A nanobody against a bacterial helix-turn-helix transcriptional regulator

The starting design was a nanobody that sat across helices, strands and loops of its target, a bacterial helix-turn-helix transcriptional regulator. All structures here were predicted, and each effect came from comparing modelled interfaces, with nothing measured. Numbering runs sequentially along each chain, without an antibody scheme.

Target: MNTKILRDLFIGFIRIHILFHANQESVFGSALMIELARHGYNVGPGTLYPILHGLEKDGLLLSKTRVVNGKRRRCYEITGYGKDLLDKARQQAKELIEEIDEENRNVNEKEY

Starting design: EVQLVESGGGLVQAGGSLRLSCVASGIPVDLLYLAWYRQPPGNERDWVATIFGDKKHYADSVKGRFTVSRDNAKNTLYLQMNSLEPEDTATYYCWDEMRKIWGQGTLVTVSS

Structure prediction before any mutation:
Amino acid sequence: MNTKILRDLFIGFIRIHILFHANQESVFGSALMIELARHGYNVGPGTLYPILHGLEKDGLLLSKTRVVNGKRRRCYEITGYGKDLLDKARQQAKELIEEIDEENRNVNEKEY
Amino acid sequence: EVQLVESGGGLVQAGGSLRLSCVASGIPVDLLYLAWYRQPPGNERDWVATIFGDKKHYADSVKGRFTVSRDNAKNTLYLQMNSLEPEDTATYYCWDEMRKIWGQGTLVTVSS
């Protein structure tokens, strides 16, 4: 089993999920891990924080230290560039799903 | 505390060029996370370009025609706009992503 290819695919989807949640509200790492787990992505700090740091270095996210429930947390917010990338990713994902659905439709029509 | 003042807007014919300036005060420009936005008449503000460190990012609609840069000695962010089209007509704003501060804007009108 090629674990590297699967990891690369999951990291791509995880980036989109992070941008989506950061677009809705300011988010921090432990809350993101819980939310990603709800969607079937079991990521620990050793995977998540490098992804967050990379997104920040690329200008897609910004971080600020805030007090949340009495604890100092690094919270992430989406940037204008990040919103543009999220919209583009959603468009490309929609086009991919539509192409896949059309191919399945053509196969079913041949069977008809 | 941080203030952003845009200038350099005006009327220009299609195919022409214009350079916008955003002068920052209160904090050195290389410590700011600055972006250009534009608001076409009757529309919302759209992200145009971002500069962060030595990384530059552009909306697809302006890529290859617009260049963002900064001059630390003048504490100024620039937007060089080439091959202008009527669809580029908008009020252009400088934006501080971290502090959520807008400049007052500079109007660019591109005639056909």

From CDR1, the nanobody's Y33 lay against target G59, L62 and T79. In CDR2, K55 and H57 reached the target's K57, D58 and Y81. In CDR3, E97 met the target around T79 and G80, M98 lay beside its L62 and K64, and K100 formed a salt bridge with its E77. The framework took part too, with W47 resting on target G80, Y81 and D84, and D60 pairing with target K88.

The first mutant combined F52->K and E97->P. F52, in CDR2, only grazed target E56 and K57, while E97 rested on target L62 and T79 and hydrogen-bonded to the backbone of G80. The pair was computed to be strongly unfavorable. No reliable pose emerged, so there were no new contacts to inspect. Proline cannot reproduce glutamate's side-chain hydrogen bonding and restricts a loop's shape, but either substitution could have been responsible.

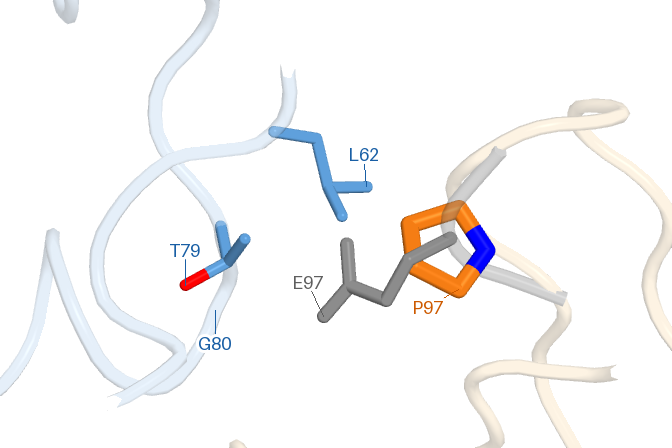
E97->P laid onto the earlier pose near target L62, T79 and G80, with the old side chain gray, the new one orange and target residues blue. Here and below, any dashes link polar atoms that lie close in one sampled model; a bond that most other predictions lack is treated as absent in the text.

Next came F52->L with E97->L, replacing the same lightly touching ring and the same glutamate at target G80. This was also computed to be very unfavorable, again without a dependable pose. Leucine lacks proline's backbone restrictions, so suspicion fell on something both mutants had lost, either the ring or the carboxylate.

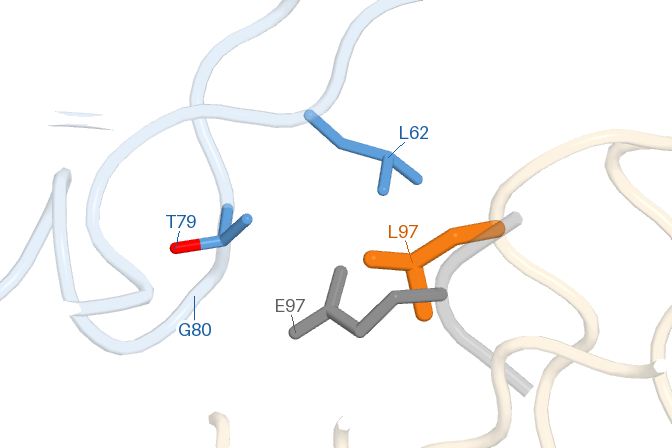
E97->L beside target L62, T79 and G80.

Another mutant paired V29->I, at a CDR1 position with no lasting target contact, with F52->K at the edge of target E56 and K57. The result was computed to be favorable, and both substitutions were kept in the best design so far. I29 stayed out of contact, while K52 hydrogen-bonded to the backbone of target E56. A lysine can donate to an exposed carbonyl, which plausibly helped, although V29->I may have contributed. The ring at 52 was evidently dispensable, pointing to E97 in the earlier losses.

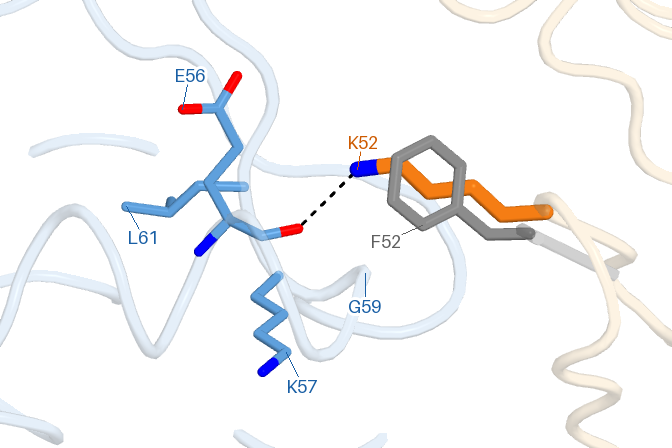
F52->K with target E56, K57, G59 and L61.

Y33->N and M98->E were then tried together. Y33 had hydrogen-bonded to the target's G59 backbone and leaned on its L62 and T79; M98 had lain against target L62 and K64, with a backbone hydrogen bond to K64. The combination was computed to be unfavorable. N33 made no persistent contact, and E98 held on to K64 but left L62. Asparagine was probably too short to replace the ring, and the glutamate formed no salt bridge in compensation.

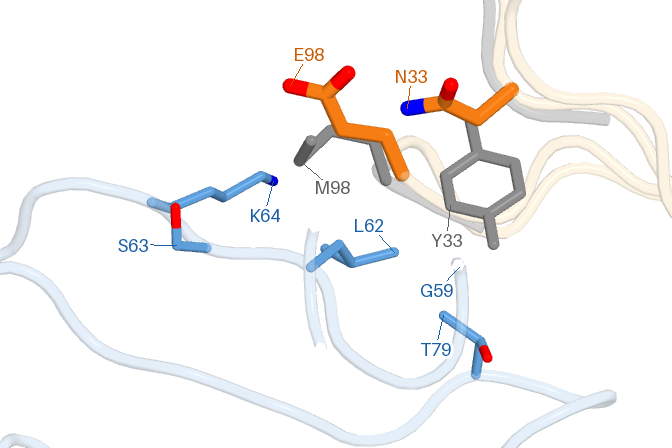
M98->E and Y33->N near target G59, L62, S63, K64 and T79.

The following mutant carried Y33->H, E97->M and M98->R, altering the ring at target G59, the glutamate at T79 and G80, and the methionine at L62 and K64. Its effect was computed to be severely unfavorable, and the nanobody could not be placed with confidence. Losing E97 was again a likely cause, though an arginine near target K64 could also have been repelled.

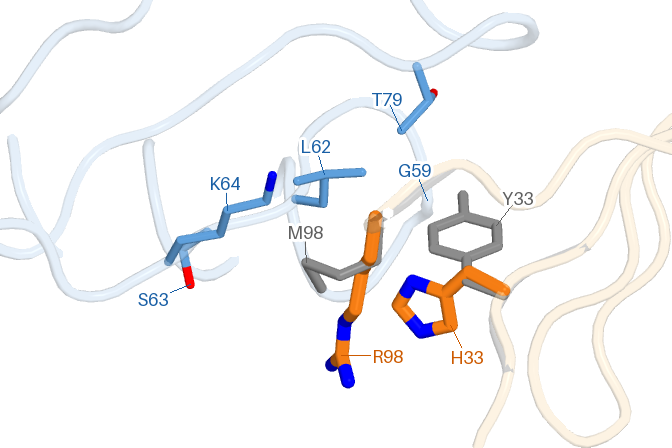
M98->R and Y33->H laid onto the earlier pose, with target G59, L62, S63, K64 and T79.

M98->Y was tested alone, replacing the methionine that lay on target L62 and K64. It was computed to be about neutral and was not adopted at this point. Y98 preserved the backbone hydrogen bond and the packing on K64, but no longer lay on L62. A ring against the lysine's hydrocarbon stem apparently served about as well as methionine.

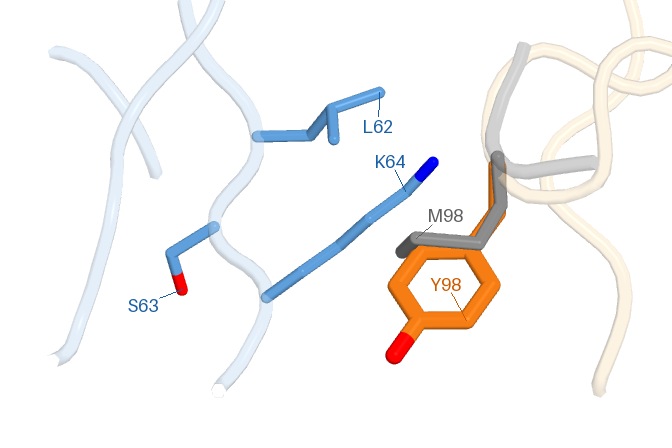
M98->Y beside target L62, S63 and K64.

M98->Y then returned alongside K55->L and K56->L in CDR2. The nanobody's K55 had formed a salt bridge with target D58 and a hydrogen bond to the target's K57 backbone; K56 had no regular contact, and M98 still met L62 and K64. Together they were computed to be favorable, and all three entered the best design so far. L55 packed against D58, L56 remained uninvolved, and Y98 behaved as before. Since the tyrosine alone had been neutral, the gain probably involved one or both leucines. Exposed salt bridges compete with water and can be worth less than they appear.

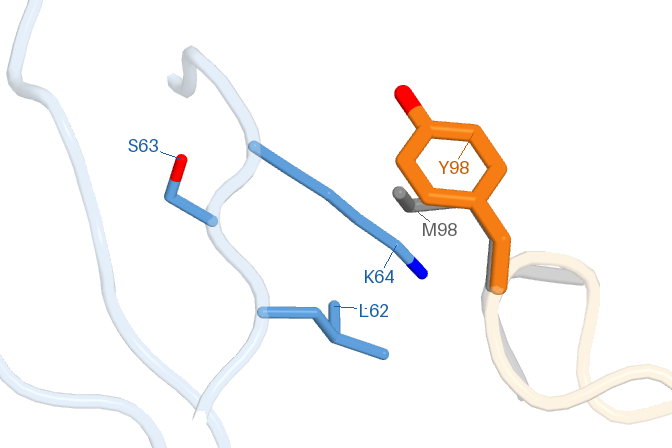
M98->Y in this combination, with target L62, S63 and K64.

L55->T and K100->R changed the leucine resting on target D58 and the lysine paired with target E77. The computed effect was unfavorable. T55 fell out of steady contact, while R100 kept the salt bridge but brought its positive charge close to target K64. Lost packing and charge repulsion were both reasonable explanations, and this mutant could not separate them.

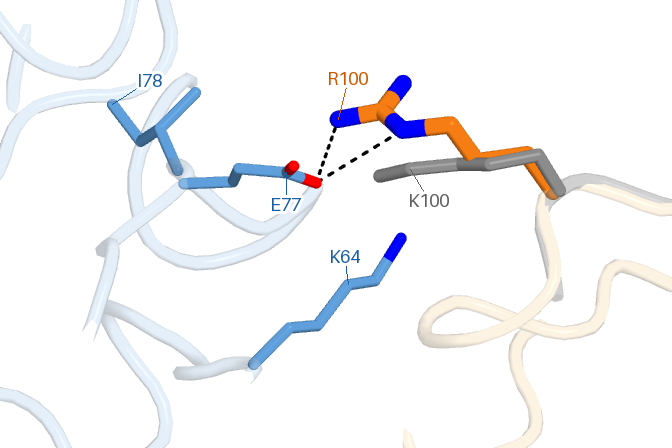
K100->R with target K64, E77 and I78.

In the next mutant, H57->K replaced a ring lying on target Y81, and E97->H replaced the glutamate at target T79 and G80. These were computed to be highly unfavorable, leaving no trustworthy pose. Histidine is polar but differs from glutamate in reach and charge, so it may have been a poor partner for the G80 backbone. Removing the ring at 57 could have added to the loss.

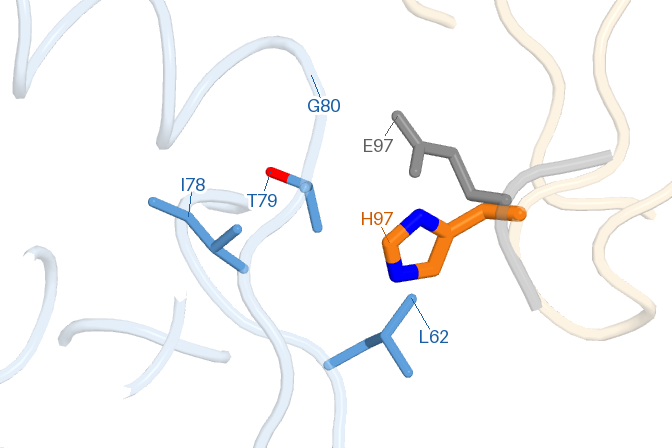
E97->H laid onto the earlier pose beside target L62, I78, T79 and G80.

T50->I altered a CDR2 residue that only brushed target Y81. On its own, it was computed to be unfavorable. I50 did pack against Y81, so the contacts did not explain the result. The larger side chain may have crowded its neighbors; added contact need not mean a better fit.

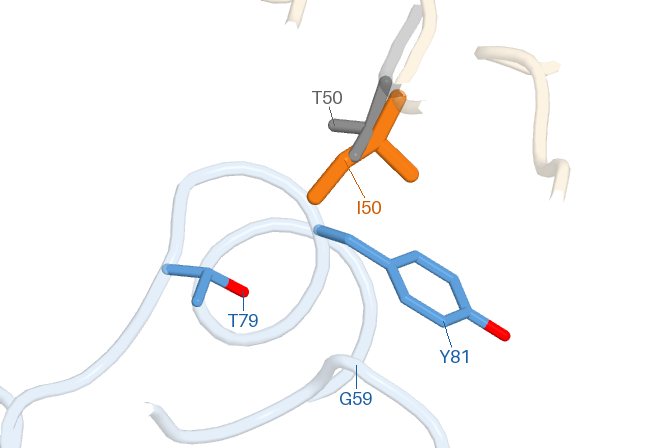
T50->I near target G59, T79 and Y81.

H57->Y and Y98->E came next, changing the histidine against target Y81 and the tyrosine against target K64. A large unfavorable effect was computed. Y57 packed on target D58 and Y81 and hydrogen-bonded to the D58 backbone, but L55 lost its contact with D58. E98 retained the backbone bond to K64 and packed on L62 instead of K64. The bigger ring may have displaced L55, though the loss of the tyrosine at 98 could matter as much.

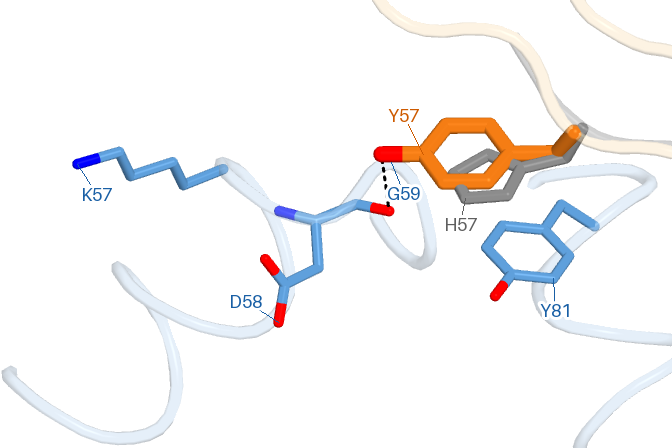
H57->Y with target K57, D58, G59 and Y81.

Y98->N changed only the residue that lay along target K64 and bonded to its backbone. This substitution was computed to be unfavorable. N98 kept the backbone hydrogen bond and lost the packing. That bond does not require a particular side chain, so the comparison suggested that the nonpolar bulk of tyrosine or methionine made its own contribution.

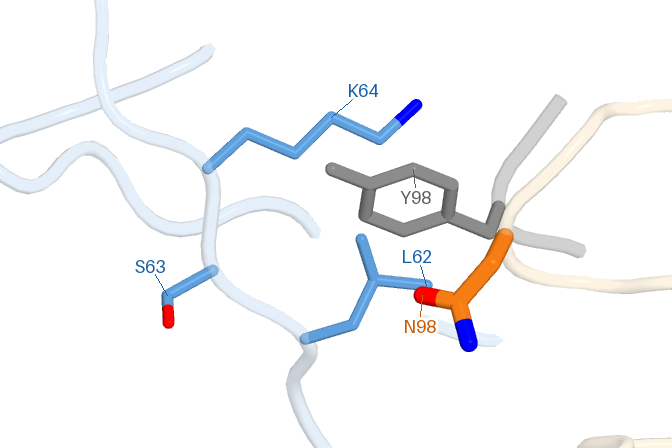
Y98->N beside target L62, S63 and K64.

E97->G was then combined with Y98->N, removing the side chains that met target T79 and G80 and target K64, respectively. The mutant was computed to be markedly unfavorable, with no convincing pose. Y98->N alone had cost less and still allowed a pose, so the further damage pointed to E97->G. Glycine both removes the carboxylate and loosens the loop.

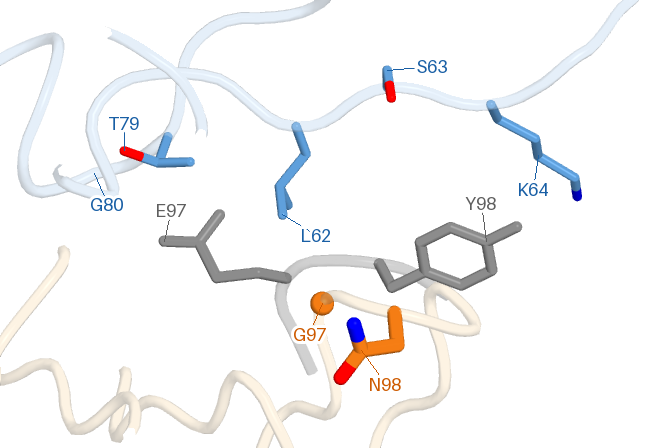
E97->G and Y98->N with target L62, S63, K64, T79 and G80.

Y33->F, L55->F and Y98->S followed as a group. Y33 had bonded to the target's G59 backbone and touched T79, L55 had rested on D58, and Y98 on K64. The three were computed to be strongly unfavorable. F33 packed on target G59, L62 and T79 without the hydrogen bond, F55 only skimmed target K57, and S98 kept just its backbone bond. Lost packing at 55 and 98 offered an explanation, as did the missing hydroxyl at 33.

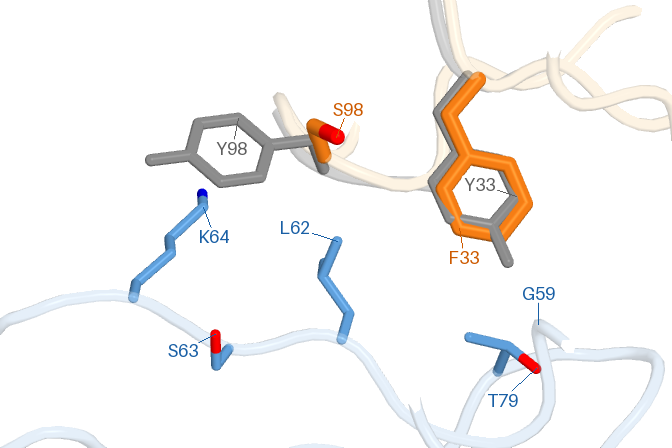
Y33->F and Y98->S near target G59, L62, S63, K64 and T79.

Y33->F by itself removed the hydroxyl from the ring that met target G59 and T79. It was computed to be favorable and joined the best design so far. F33 packed against both residues with no hydrogen bond. Perhaps that bond had not repaid the cost of taking the hydroxyl out of water. The previous mutant's decline therefore more likely arose at positions 55 and 98.

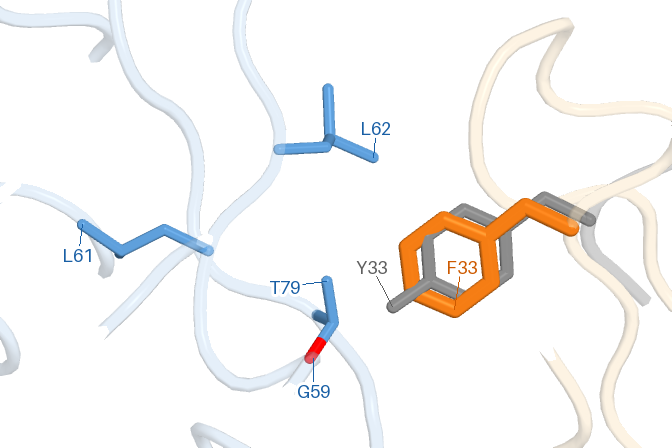
Y33->F with target G59, L61, L62 and T79.

T50->L and L55->K replaced the threonine that had been brushing target Y81 and the leucine on target D58. Their joint effect was computed to be unfavorable. L50 only grazed target G59 and Y81, K55 restored the salt bridge to D58, and the nanobody's H57 gained a hydrogen bond to the D58 backbone. These added bonds did not account for the decline, which nevertheless agreed with earlier hints favoring threonine at 50 and leucine at 55.

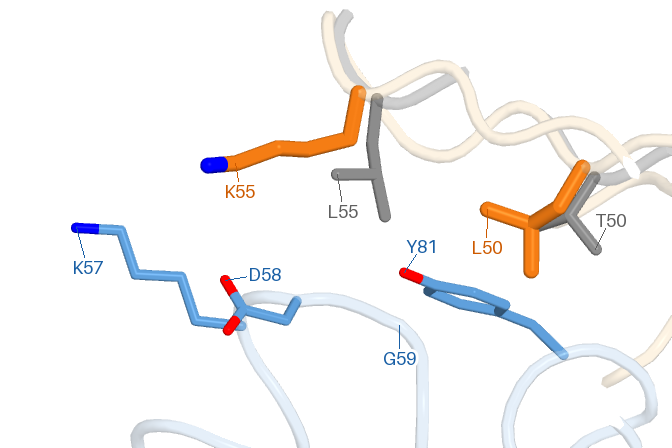
L55->K and T50->L near target K57, D58, G59 and Y81.

The best design overall carried V29->I, Y33->F, F52->K, K55->L, K56->L and M98->Y. It was computed to be far more favorable than the start, with moderate confidence in its predicted interface.

Final design: EVQLVESGGGLVQAGGSLRLSCVASGIPIDLLFLAWYRQPPGNERDWVATIKGDLLHYADSVKGRFTVSRDNAKNTLYLQMNSLEPEDTATYYCWDEYRKIWGQGTLVTVSS

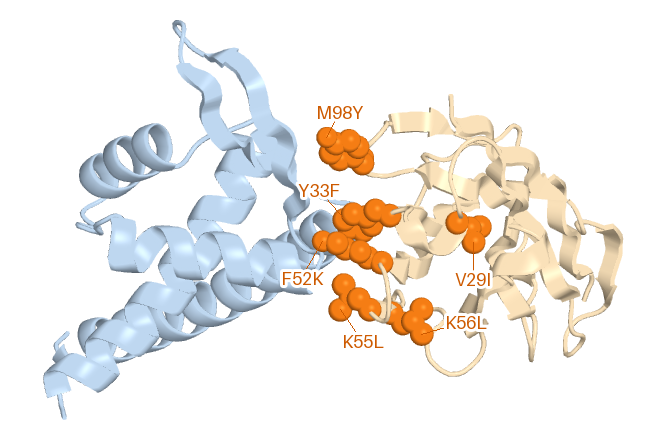
The final complex, with the target pale blue, the nanobody pale orange and side chains that differ from the start as orange spheres.

The predictions favored keeping the nanobody's E97 against target T79 and the G80 backbone: every mutant replacing it lacked a reliable pose, although it was never changed alone. They favored phenylalanine at 33 over target G59 and T79, and tyrosine or methionine at 98 along target K64. With less certainty, because these were changed in groups, they favored lysine at 52 for the target's E56 backbone, leucine at 55 on its D58, histidine at 57 on its Y81, and lysine at 100 for its E77. The framework contacts of W47 and D60 persisted but were never tested.

The predictions argued against larger hydrophobic residues at 50, short polar ones at 33, 55 or 98, and extra positive charge near target K64. At this site, they often favored a well-fitting nonpolar side chain over an additional polar bond.